# Reshaping an antibody against a PqqD family protein

A tyrosine on a helix, flanked by acidic side chains, was the landmark of this site on a PqqD family protein from Chromatiales. Nearby strands and loops offered more carboxylates and several nonpolar patches. The binder was an antibody Fv.

Target sequence: MCMPLSPSTLLQLHTDIRQTRVSDEGIILRQEDGEILVVNEVAIRFVELIDGNRNLDELTDILLQEYKVDRSTLADDLAEYASELISHNVLSITAS

Starting Fv: VH: EVQLVESGGGLVKPGGSLKLSCAASGFSFAIYDMSWVRQTPEKRLEWVAMIRAVSGNTYYPDSVKGRFTISRDNAKNTLYLQMSSLRSEDTAMYYCARVFMNDPFDYWGQGTLVTVSS VL: DIQMTQSPASQSASLGESVTITCLASQTIFSILAWYQQKPGKSPQLLIYAASYLADGVPSRFSGSGSGTKFSFKISSLQAEDFVSYYCQQGLFSRFTFGGGTKLEIK

Predicted complex (target, then binder):
């Protein structure tokens, strides 16, 4: 079974990923196979913040300033988002 | 754990109005899009409304557009459905549902029954 | 709106067998397709999303495939608890439509 992501997990985008916003949605293109994921505004904002130098804790802190939610609950939700995007080959874990 | 609890269903006459509520807990309600989905007596599933977490934009199928209004109160972690001009074909079990990322309904409440009858 | 044609409406099978349920979309929905299970008296539960990804906790005997307009859902090695109802749902651009459902009955 999958391991839960730790707060110190460092994330990066796969190099074949392009993303953009259209209205109130995000579109993520996997260039290698041409697959498209349509995500909501929070998910696309999360992806936009991933620069290869931020861990989940840091991403959570940034998003806490943008959304009025409980920190521990948001941390859990973002870990789930990250795990989902990893399973779709959008994100990968950067080895430490 | 994610919990969604609907309330406000009941018996109403055609042309009447009813407001449903859905209490949410166990997740960051303010960042999730939310939806209402109904199941008719014939067991058909029909989406009836969706509201975006951030933009607040709302979406409806033609069958309810202009009669139903979805809204949310992020301070109270509550989703609402205001129904008006009710018809007998609106009789259904109404479910509150969380939208995961953009399209699947990953958590559903237990439902609240709305019966529209003379 | 995009119509989802789900077939069959009902299917009989025995324990240990495999069954396949099909959904056809009236236009391409890429892979934006979910499958739900509904037990009598309960709300639907997500089994598969994005055509082929299993939701958390879903047994591996459940699988989904397809893209574009034709989608399949398969249950391998049927268990007693699997003889319930199943629905597909498309969610392209937040306008959701469901298939008509399939009731799976024990033979």
């Amino acid at each position: 079974m999958c391991m839960p992501l730790s707060p110190s997990t460092l994330l990066q985008l796969h190099t074949d990923i392009r993303q953009t916003r259209v209205s109130d949605e995000g579109i993520i293109l996997r260039q290698e196979d041409g697959e498209i994921l349509v995500v909501n505004e929070v998910a696309i904002r999360f992806v936009e913040l991933i620069d290869g130098n931020r861990n989940l804790d840091e991403l959570t802190d940034i998003l806490l300033q943008e959304y009025k939610v409980d920190r521990s609950t948001l941390a859990d939700d973002l870990a789930e988002y990250a795990s989902e995007l990893i399973s779709h080959n959008v994100l990968s874990i950067t080895a430490s | 754990e994610v919990q969604l609890v609907e309330s406000g269903g009941g018996l109403v006459k055609p042309g009447g109005s009813l407001k449903l509520s859905c209490a949410a807990s166990g997740f960051s309600f303010a960042i999730y899009d939310m939806s209402w989905v109904r199941q008719t007596p014939e067991k058909r599933l029909e989406w009836v409304a969706m509201i975006r977490a951030v933009s607040g934009n709302t979406y409806y199928p033609d069958s309810v557009k202009g009669r139903f209004t979805i809204s949310r109160d992020n301070a109270k972690n509550t989703l609402y459905l205001q129904m008006s001009s009710l018809r007998s074909e609106d009789t259904a079990m109404y479910y509150c549902a969380r939208v995961f990322m953009n399209d699947p309904f990953d958590y559903w409440g237990q439902g609240t029954l709305v019966t529209v009858s003379s | 709106d995009i119509q989802m044609t789900q077939s069959p409406a009902s299917q009989s099978a025995s324990l240990g067998e495999s069954v396949t349920i099909t959904c056809l979309a009236s236009q391409t929905i890429f892979s934006i397709l979910a499958w739900y299970q509904q037990k009598p008296g309960k709300s639907p539960q997500l089994l598969i999303y994005a055509a082929s990804y299993l939701a958390d906790g879903v047994p591996s005997r459940f699988s989904g495939s397809g893209s574009g307009t034709k989608f399949s859902f398969k249950i391998s090695s049927l268990q007693a608890e699997d003889f319930v109802s199943y629905y597909c749902q498309q969610g392209l651009f937040s306008r959701f439509t469901f298939g008509g459902g399939t009731k799976l009955e024990i033979k």

All structures and effects described here came from a structure prediction model rather than from measurement, and real binding may differ.

Binder residues carry H: for the heavy chain or L: for the light chain, while target residues, such as that tyrosine, Y81, have no prefix. Numbering is sequential along each chain and follows no antibody scheme. Each step mutated the template, meaning the best design up to that point.

## Step 1: H:F100I

With H:F100I in CDR-H3, predicted binding was much weaker. The phenylalanine had lain against E80, Y81 and E84, whereas isoleucine found no lasting contact. The pose shifted, H:M101 lost L85, and H:N102 lost E25 and V38. A short, branched side chain probably could not cover the helix as the flat ring had. The starting design remained the template.

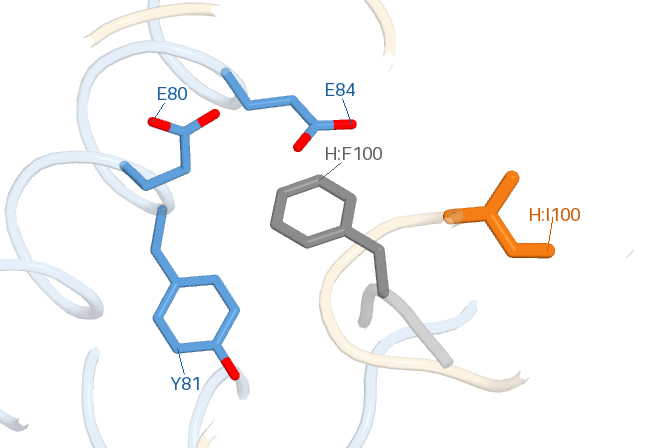
H:F100I beside E80, Y81 and E84, with the old side chain in gray, the new one in orange and target residues in blue. Only one of the repeated predictions is pictured each time, with dashes for its possible hydrogen bonds; the description keeps to bonds found in a majority of the models.

## Step 2: H:N102M and L:Y49K

The variant carrying H:N102M and L:Y49K was predicted to bind more weakly. In CDR-H3, asparagine had hydrogen-bonded to E25 and touched V38 and V39; methionine turned to L37, E84 and H88 instead. In the light-chain framework, lysine replaced the tyrosine's hydrogen bond to E84 with a salt bridge. Either mutation could have caused the decline, and neither was kept.

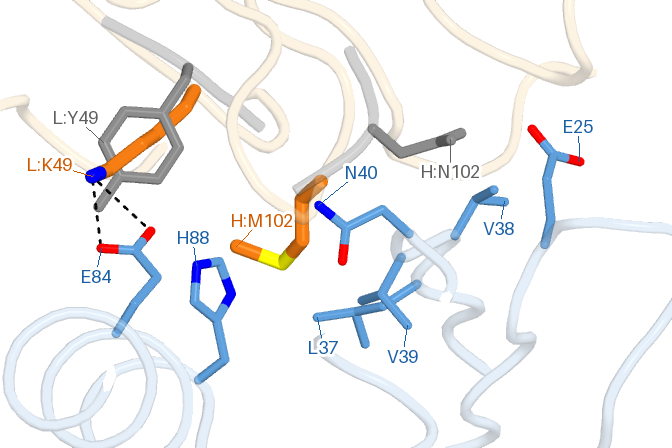
H:N102M and L:Y49K with target residues including E25, L37, V38, E84 and H88.

## Step 3: H:R98K and L:S31R

Combining H:R98K with L:S31R left predicted binding about the same. H:R98 in CDR-H3 had only grazed E80, and lysine made no stable contact. In CDR-L1, arginine turned a faint contact with E35 into a salt bridge. Surface charge pairs often gain little because both partners must shed water, which may have applied here. The template stayed as it was.

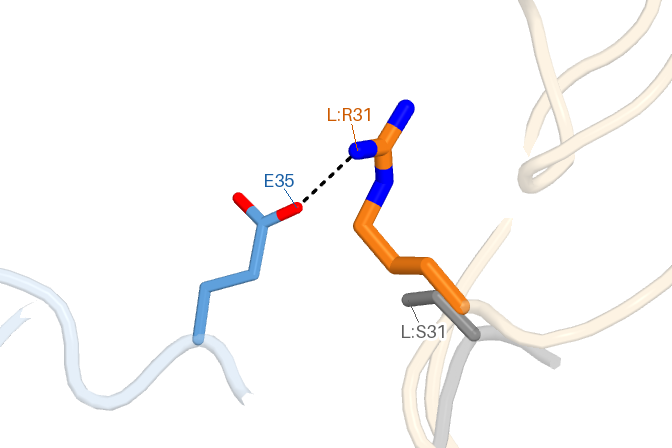
L:S31R next to target residue E35.

## Step 4: L:Y49L and L:Y53H

L:Y49L and L:Y53H together made no clear difference to predicted binding. Leucine gave up the hydrogen bond to E84, while histidine in CDR-L2 kept the contact with H88 and added S87. Elsewhere, H:R98 gained a salt bridge to E80. Gains and losses may have cancelled, and the template kept both tyrosines.

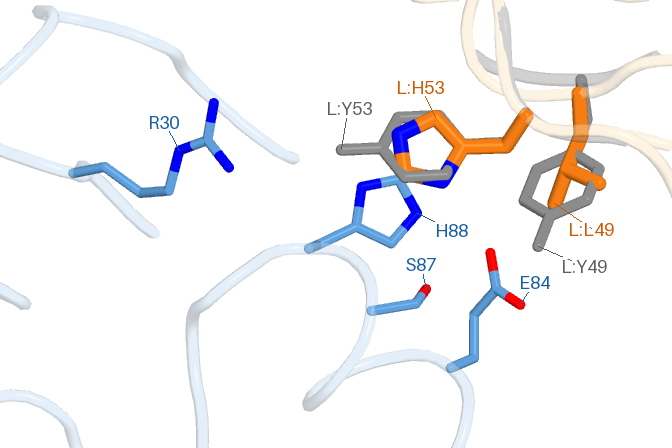
L:Y49L and L:Y53H near R30, E84, S87 and H88.

## Step 5: H:M101I and L:F30Y

With H:M101I and L:F30Y, predicted binding was stronger. In CDR-H3, methionine had touched Y81, E84 and L85 and shared a backbone hydrogen bond with N40; isoleucine sat between V39 and Y81. In CDR-L1, tyrosine rested against I36 just as phenylalanine had.

The contacts did not readily explain the gain: H:N102 lost its hydrogen bond to E25 and its packing with V38 and V39, and H:D103 came close to the like-charged E25. The beta-branched isoleucine may have steadied the loop, but neither mutation was tested alone. Both entered the template.

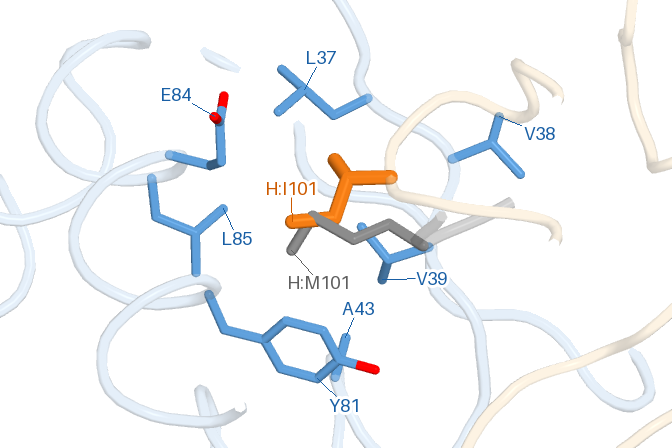
H:M101I among target residues including L37, V39, Y81, E84 and L85.

## Step 6: H:I101F

The H:I101F variant was predicted to bind about as tightly as the template. Phenylalanine kept V39 and reached L37, L85 and H88, but lost Y81. This largely nonpolar patch seemed to accept more than one hydrophobic shape without rewarding the wider reach. Isoleucine stayed.

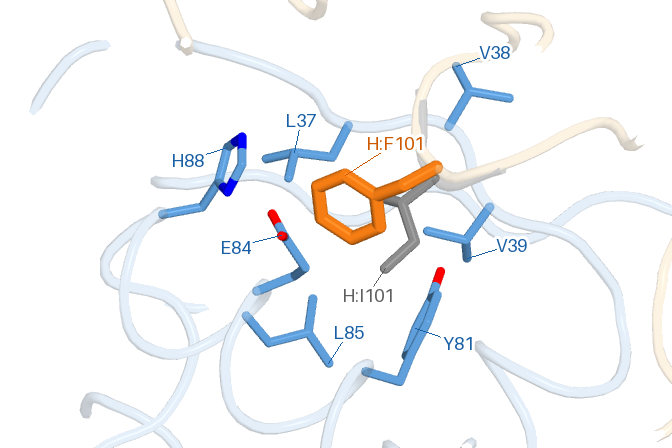
H:I101F with target residues including L37, V39, Y81, L85 and H88.

## Step 7: H:S28D and L:S31G

H:S28D with L:S31G made predicted binding much weaker. H:S28 in CDR-H1 had nestled against V69 and hydrogen-bonded to D77 and the backbone of L74. Aspartate held none of these contacts, glycine lost the hydrogen bond from L:S31 to E35, and the antibody adopted a different pose. Repulsion between the new aspartate and D77 was a plausible cause, though the glycine could have contributed. Both were discarded.

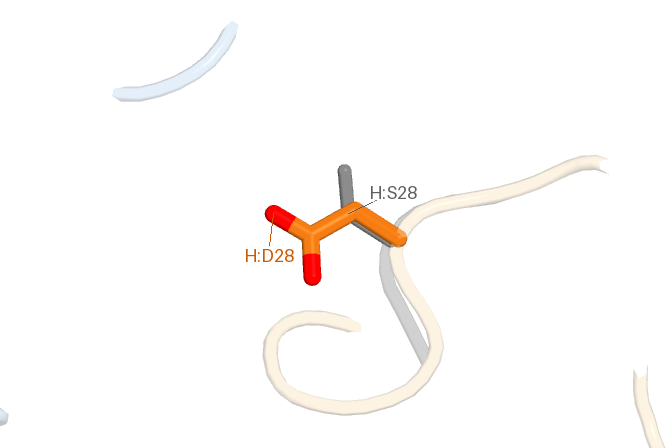
H:S28D, with the old binder laid onto the new pose and no target residue near enough to draw.

## Step 8: H:I31R and H:V54I

After H:I31R and H:V54I, the antibody was predicted to bind far more weakly. H:I31 in CDR-H1 had touched V42 and Y67, and H:V54 in CDR-H2 had touched E41 and Y67. The variant could not be placed reliably on the target, so its contacts were unknown. Added charge or bulk may have fitted poorly around Y67. The template was unchanged.

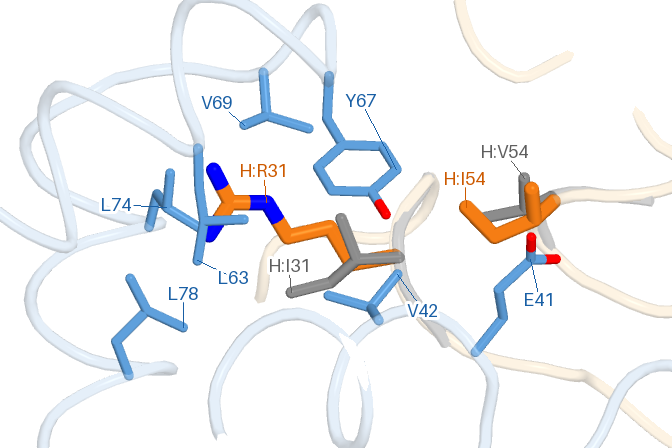
H:I31R and H:V54I, with the variant laid onto the earlier design's pose near residues including E41, V42 and Y67.

## Step 9: H:S28L and L:F93Y

Pairing H:S28L with L:F93Y gave much weaker predicted binding. Leucine touched V69, T73 and L74 and kept the backbone hydrogen bond to D77, but lacked the serine's side-chain bonds. Nearby, H:I31 lost Y67 and H:Y32 lost its hydrogen bond to D77, suggesting that the larger residue displaced the loop. In CDR-L3, tyrosine lost the phenylalanine's marginal contact with E25. Neither mutation was carried forward.

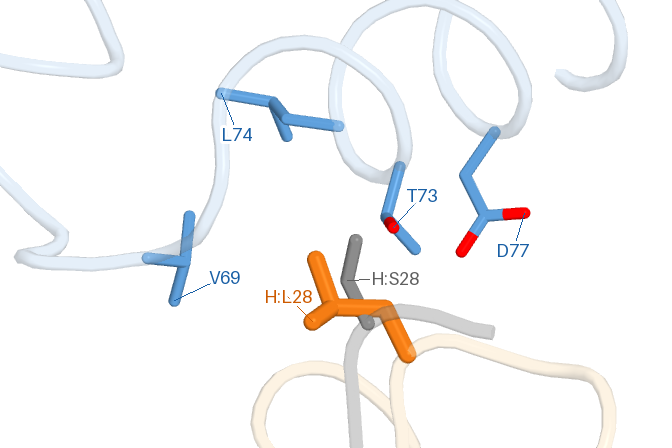
H:S28L beside V69, T73, L74 and D77.

## Step 10: H:Y32W and H:D33A

The CDR-H1 mutations H:Y32W and H:D33A greatly weakened predicted binding. Tyrosine had leaned on D77 and Y81 and hydrogen-bonded to D77, while aspartate had just reached N40. Neither replacement held a contact, the pose moved, and H:F100 lost Y81. Tryptophan's larger ring and missing hydroxyl may have been responsible, although the alanine's share was unknown. Both were set aside.

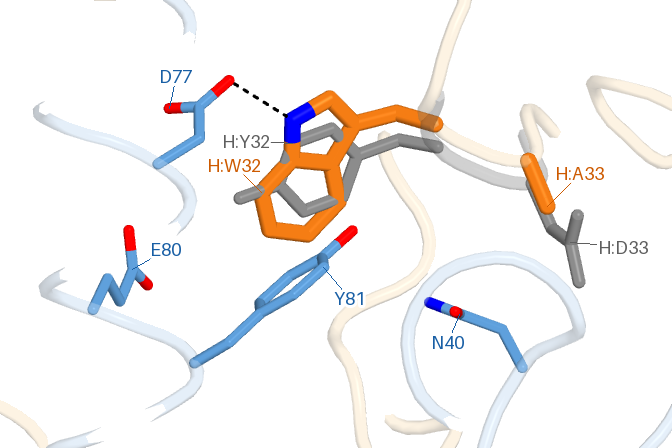
H:Y32W and H:D33A with N40, D77, E80 and Y81.

## Step 11: H:D103N

With H:D103N alone, the antibody was predicted to bind more tightly. This CDR-H3 aspartate had sat close to the negative charge of E25. Asparagine, similar in shape but neutral, only brushed E25 and V38, and H:D33 settled against N40. The benefit most likely came from relieving repulsion, which requires no strong new contact. H:D103N joined the template.

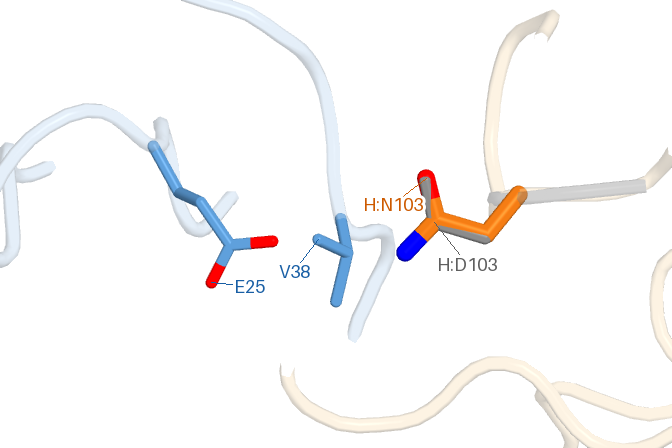
H:D103N near E25 and V38.

## Step 12: H:N57H and H:F100L

For H:N57H with H:F100L, predicted binding was far weaker. Histidine preserved the asparagine's hydrogen bond from CDR-H2 to D24. Leucine, however, lost the ring's contacts with E80, Y81 and E84, and H:Y32 no longer bonded to D77. Together with step 1, this suggested that an aliphatic side chain was a poor substitute for H:F100. The pair was dropped.

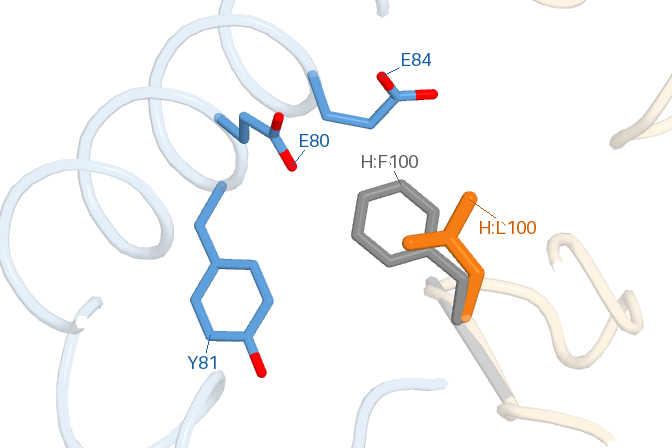
H:F100L beside E80, Y81 and E84.

## Step 13: H:S28Y

The single mutant H:S28Y was predicted to bind much more weakly. Tyrosine touched V69 and T73 and retained the backbone bond to D77, but the serine's side-chain bonds to L74 and D77 disappeared. As in step 9, H:I31 lost Y67, again pointing to limited room at H:S28. The template kept serine.

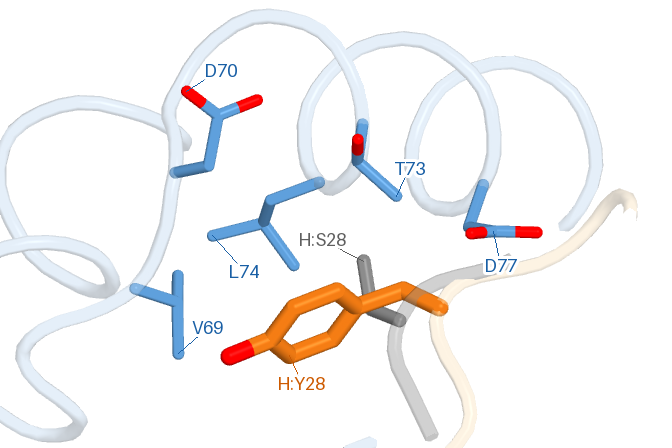
H:S28Y with V69, D70, T73, L74 and D77.

## Step 14: H:D33Y and L:Y53L

H:D33Y and L:Y53L led to much weaker predicted binding. Where aspartate had touched only N40, tyrosine also reached E25 and E41 and bonded to the E41 backbone. Leucine kept the light chain's contact with H88. Yet hydrogen bonds vanished between H:I31 and N40, H:Y59 and D24, and H:N102 and V38. The new contacts may have come at the expense of more useful ones. Neither mutation was retained.

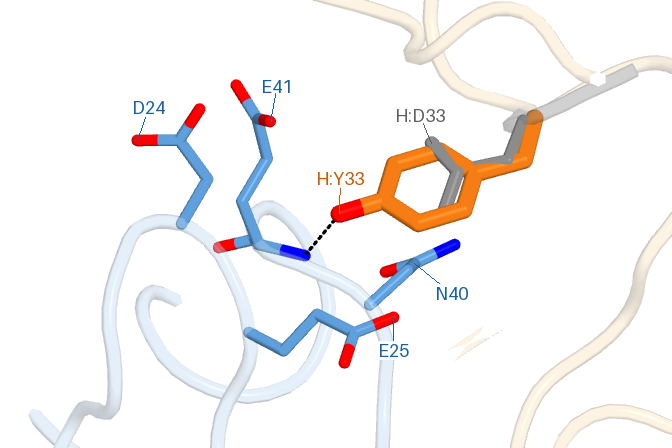
H:D33Y among D24, E25, N40 and E41.

## Step 15: H:S28P and L:S94G

Introducing H:S28P and L:S94G made predicted binding stronger. Proline gave up the serine's hydrogen bonds and fitted against V69, T73, L74 and D77. In CDR-L3, glycine lost a hydrogen bond to E25, while H:N103 gained one. H:I101 and L:Y49 closed in on E84, although H:Y32 lost Y81 and H:S55 lost its bond to D24.

The hydrogen bonds of H:S28 thus appeared dispensable when the replacement was compact, and proline may also have stiffened the loop. The two mutations' contributions could not be separated, and both entered the template.

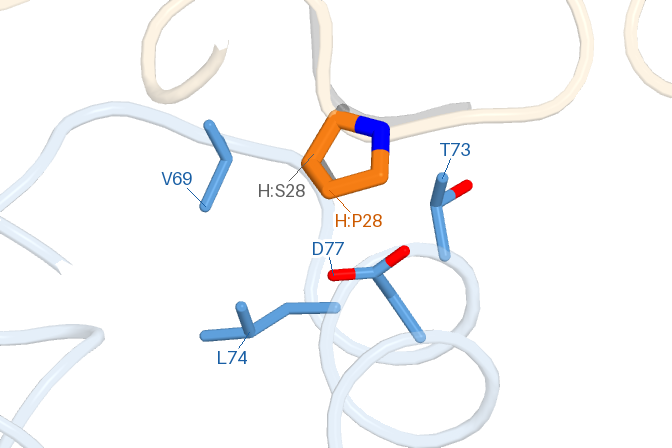
H:S28P beside V69, T73, L74 and D77.

## Step 16: H:F27P and H:P28Y

With H:F27P and H:P28Y, the Fv was predicted to bind far more weakly. H:F27 had scarcely reached T73, and its replacement met D76. Tyrosine left the patch that H:P28 had occupied for D76 and E80, while H:Y32 switched its hydrogen bond from D77 to E80. CDR-H1 appeared to have slid along the helix, perhaps to accommodate the bulky ring. Both mutations were rejected.

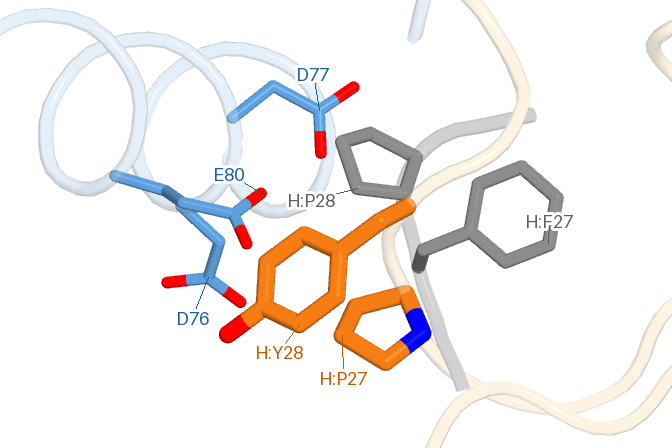
H:F27P and H:P28Y near D76, D77 and E80, with the old binder laid onto the new pose.

## Step 17: H:N57K

H:N57K left predicted binding essentially unchanged. Asparagine had hydrogen-bonded to D24, whereas lysine made only glancing contact and no salt bridge. General attraction to the acidic surface may have offset the lost bond. Asparagine stayed.

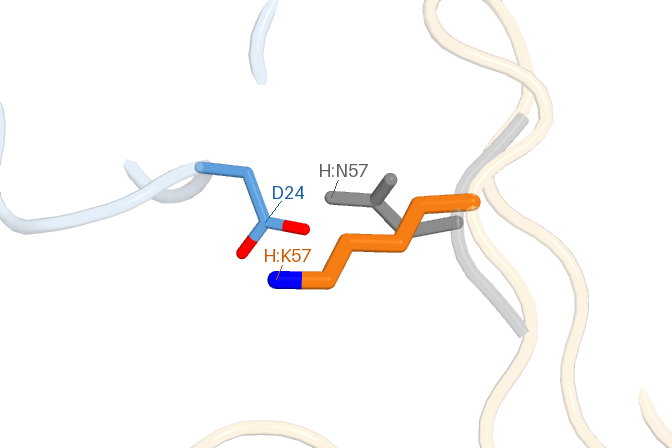
H:N57K next to D24.

## Step 18: L:S31R

Tested alone, L:S31R gave about the same predicted binding as the template. A salt bridge replaced the serine's hydrogen bond to E35, while L:Y53 lost a hydrogen bond to R30. As in step 3, the charge pair brought no evident net benefit, and the mutation was left out.

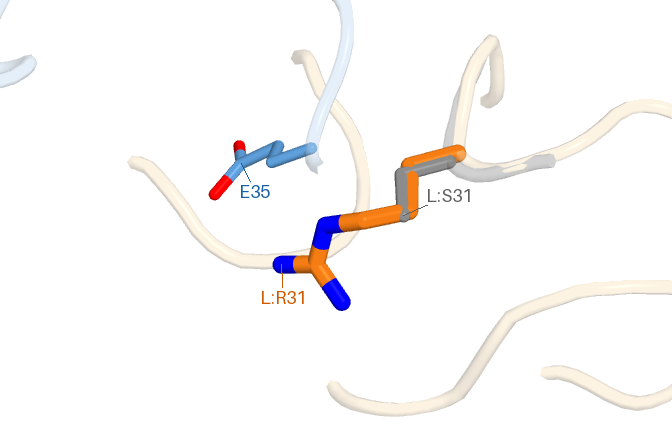
L:S31R beside E35.

## The resulting design

The best design was the template from step 15, carrying H:S28P, H:M101I, H:D103N, L:F30Y and L:S94G. It was predicted to bind much more tightly than the starting Fv, and its interface was modelled with confidence.

Final Fv: VH: EVQLVESGGGLVKPGGSLKLSCAASGFPFAIYDMSWVRQTPEKRLEWVAMIRAVSGNTYYPDSVKGRFTISRDNAKNTLYLQMSSLRSEDTAMYYCARVFINNPFDYWGQGTLVTVSS VL: DIQMTQSPASQSASLGESVTITCLASQTIYSILAWYQQKPGKSPQLLIYAASYLADGVPSRFSGSGSGTKFSFKISSLQAEDFVSYYCQQGLFGRFTFGGGTKLEIK

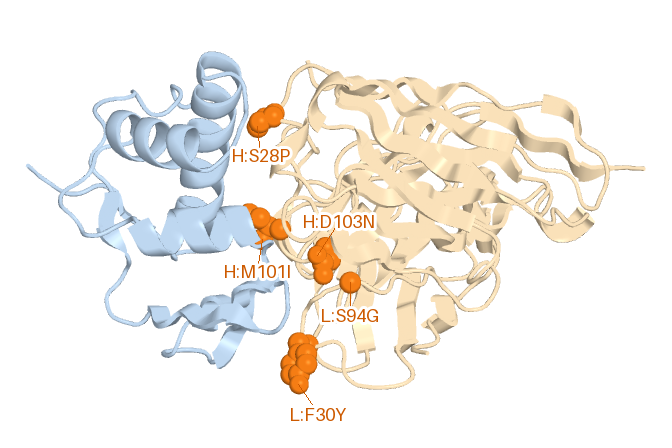
The whole final complex, with the target in pale blue, the binder in pale orange and side chains that differ from the start as orange spheres.

## What the predictions favored

Along the helix bearing D77, Y81 and E84, the predictions favored a compact residue at H:28, with proline in the best design and serine also workable. They preferred tyrosine at H:32, bonded to D77, and phenylalanine at H:100, covering Y81 and E84. H:101 suited a hydrophobic side chain, either isoleucine or phenylalanine, while the nonpolar H:I31 and H:V54 flanked Y67.

At the acidic D24 and E25, the favored design used the salt bridges of H:R52, which was never varied, and neutral hydrogen-bonding groups at H:N57, H:Y59 and H:N103. H:N102 held the V38 backbone. The light chain set L:Y30 against I36, and its contacts with E35, E84 and H88 tolerated some substitution.

The predictions argued against bulk at H:28, aliphatic replacements at H:100 and a carboxylate close to E25. With less certainty, because the mutations came in pairs, they also disfavored aspartate facing D77 and larger residues at H:31 through H:33. Despite the site's acidity, no variant with added lysine or arginine improved predicted binding, whereas removing a like charge did.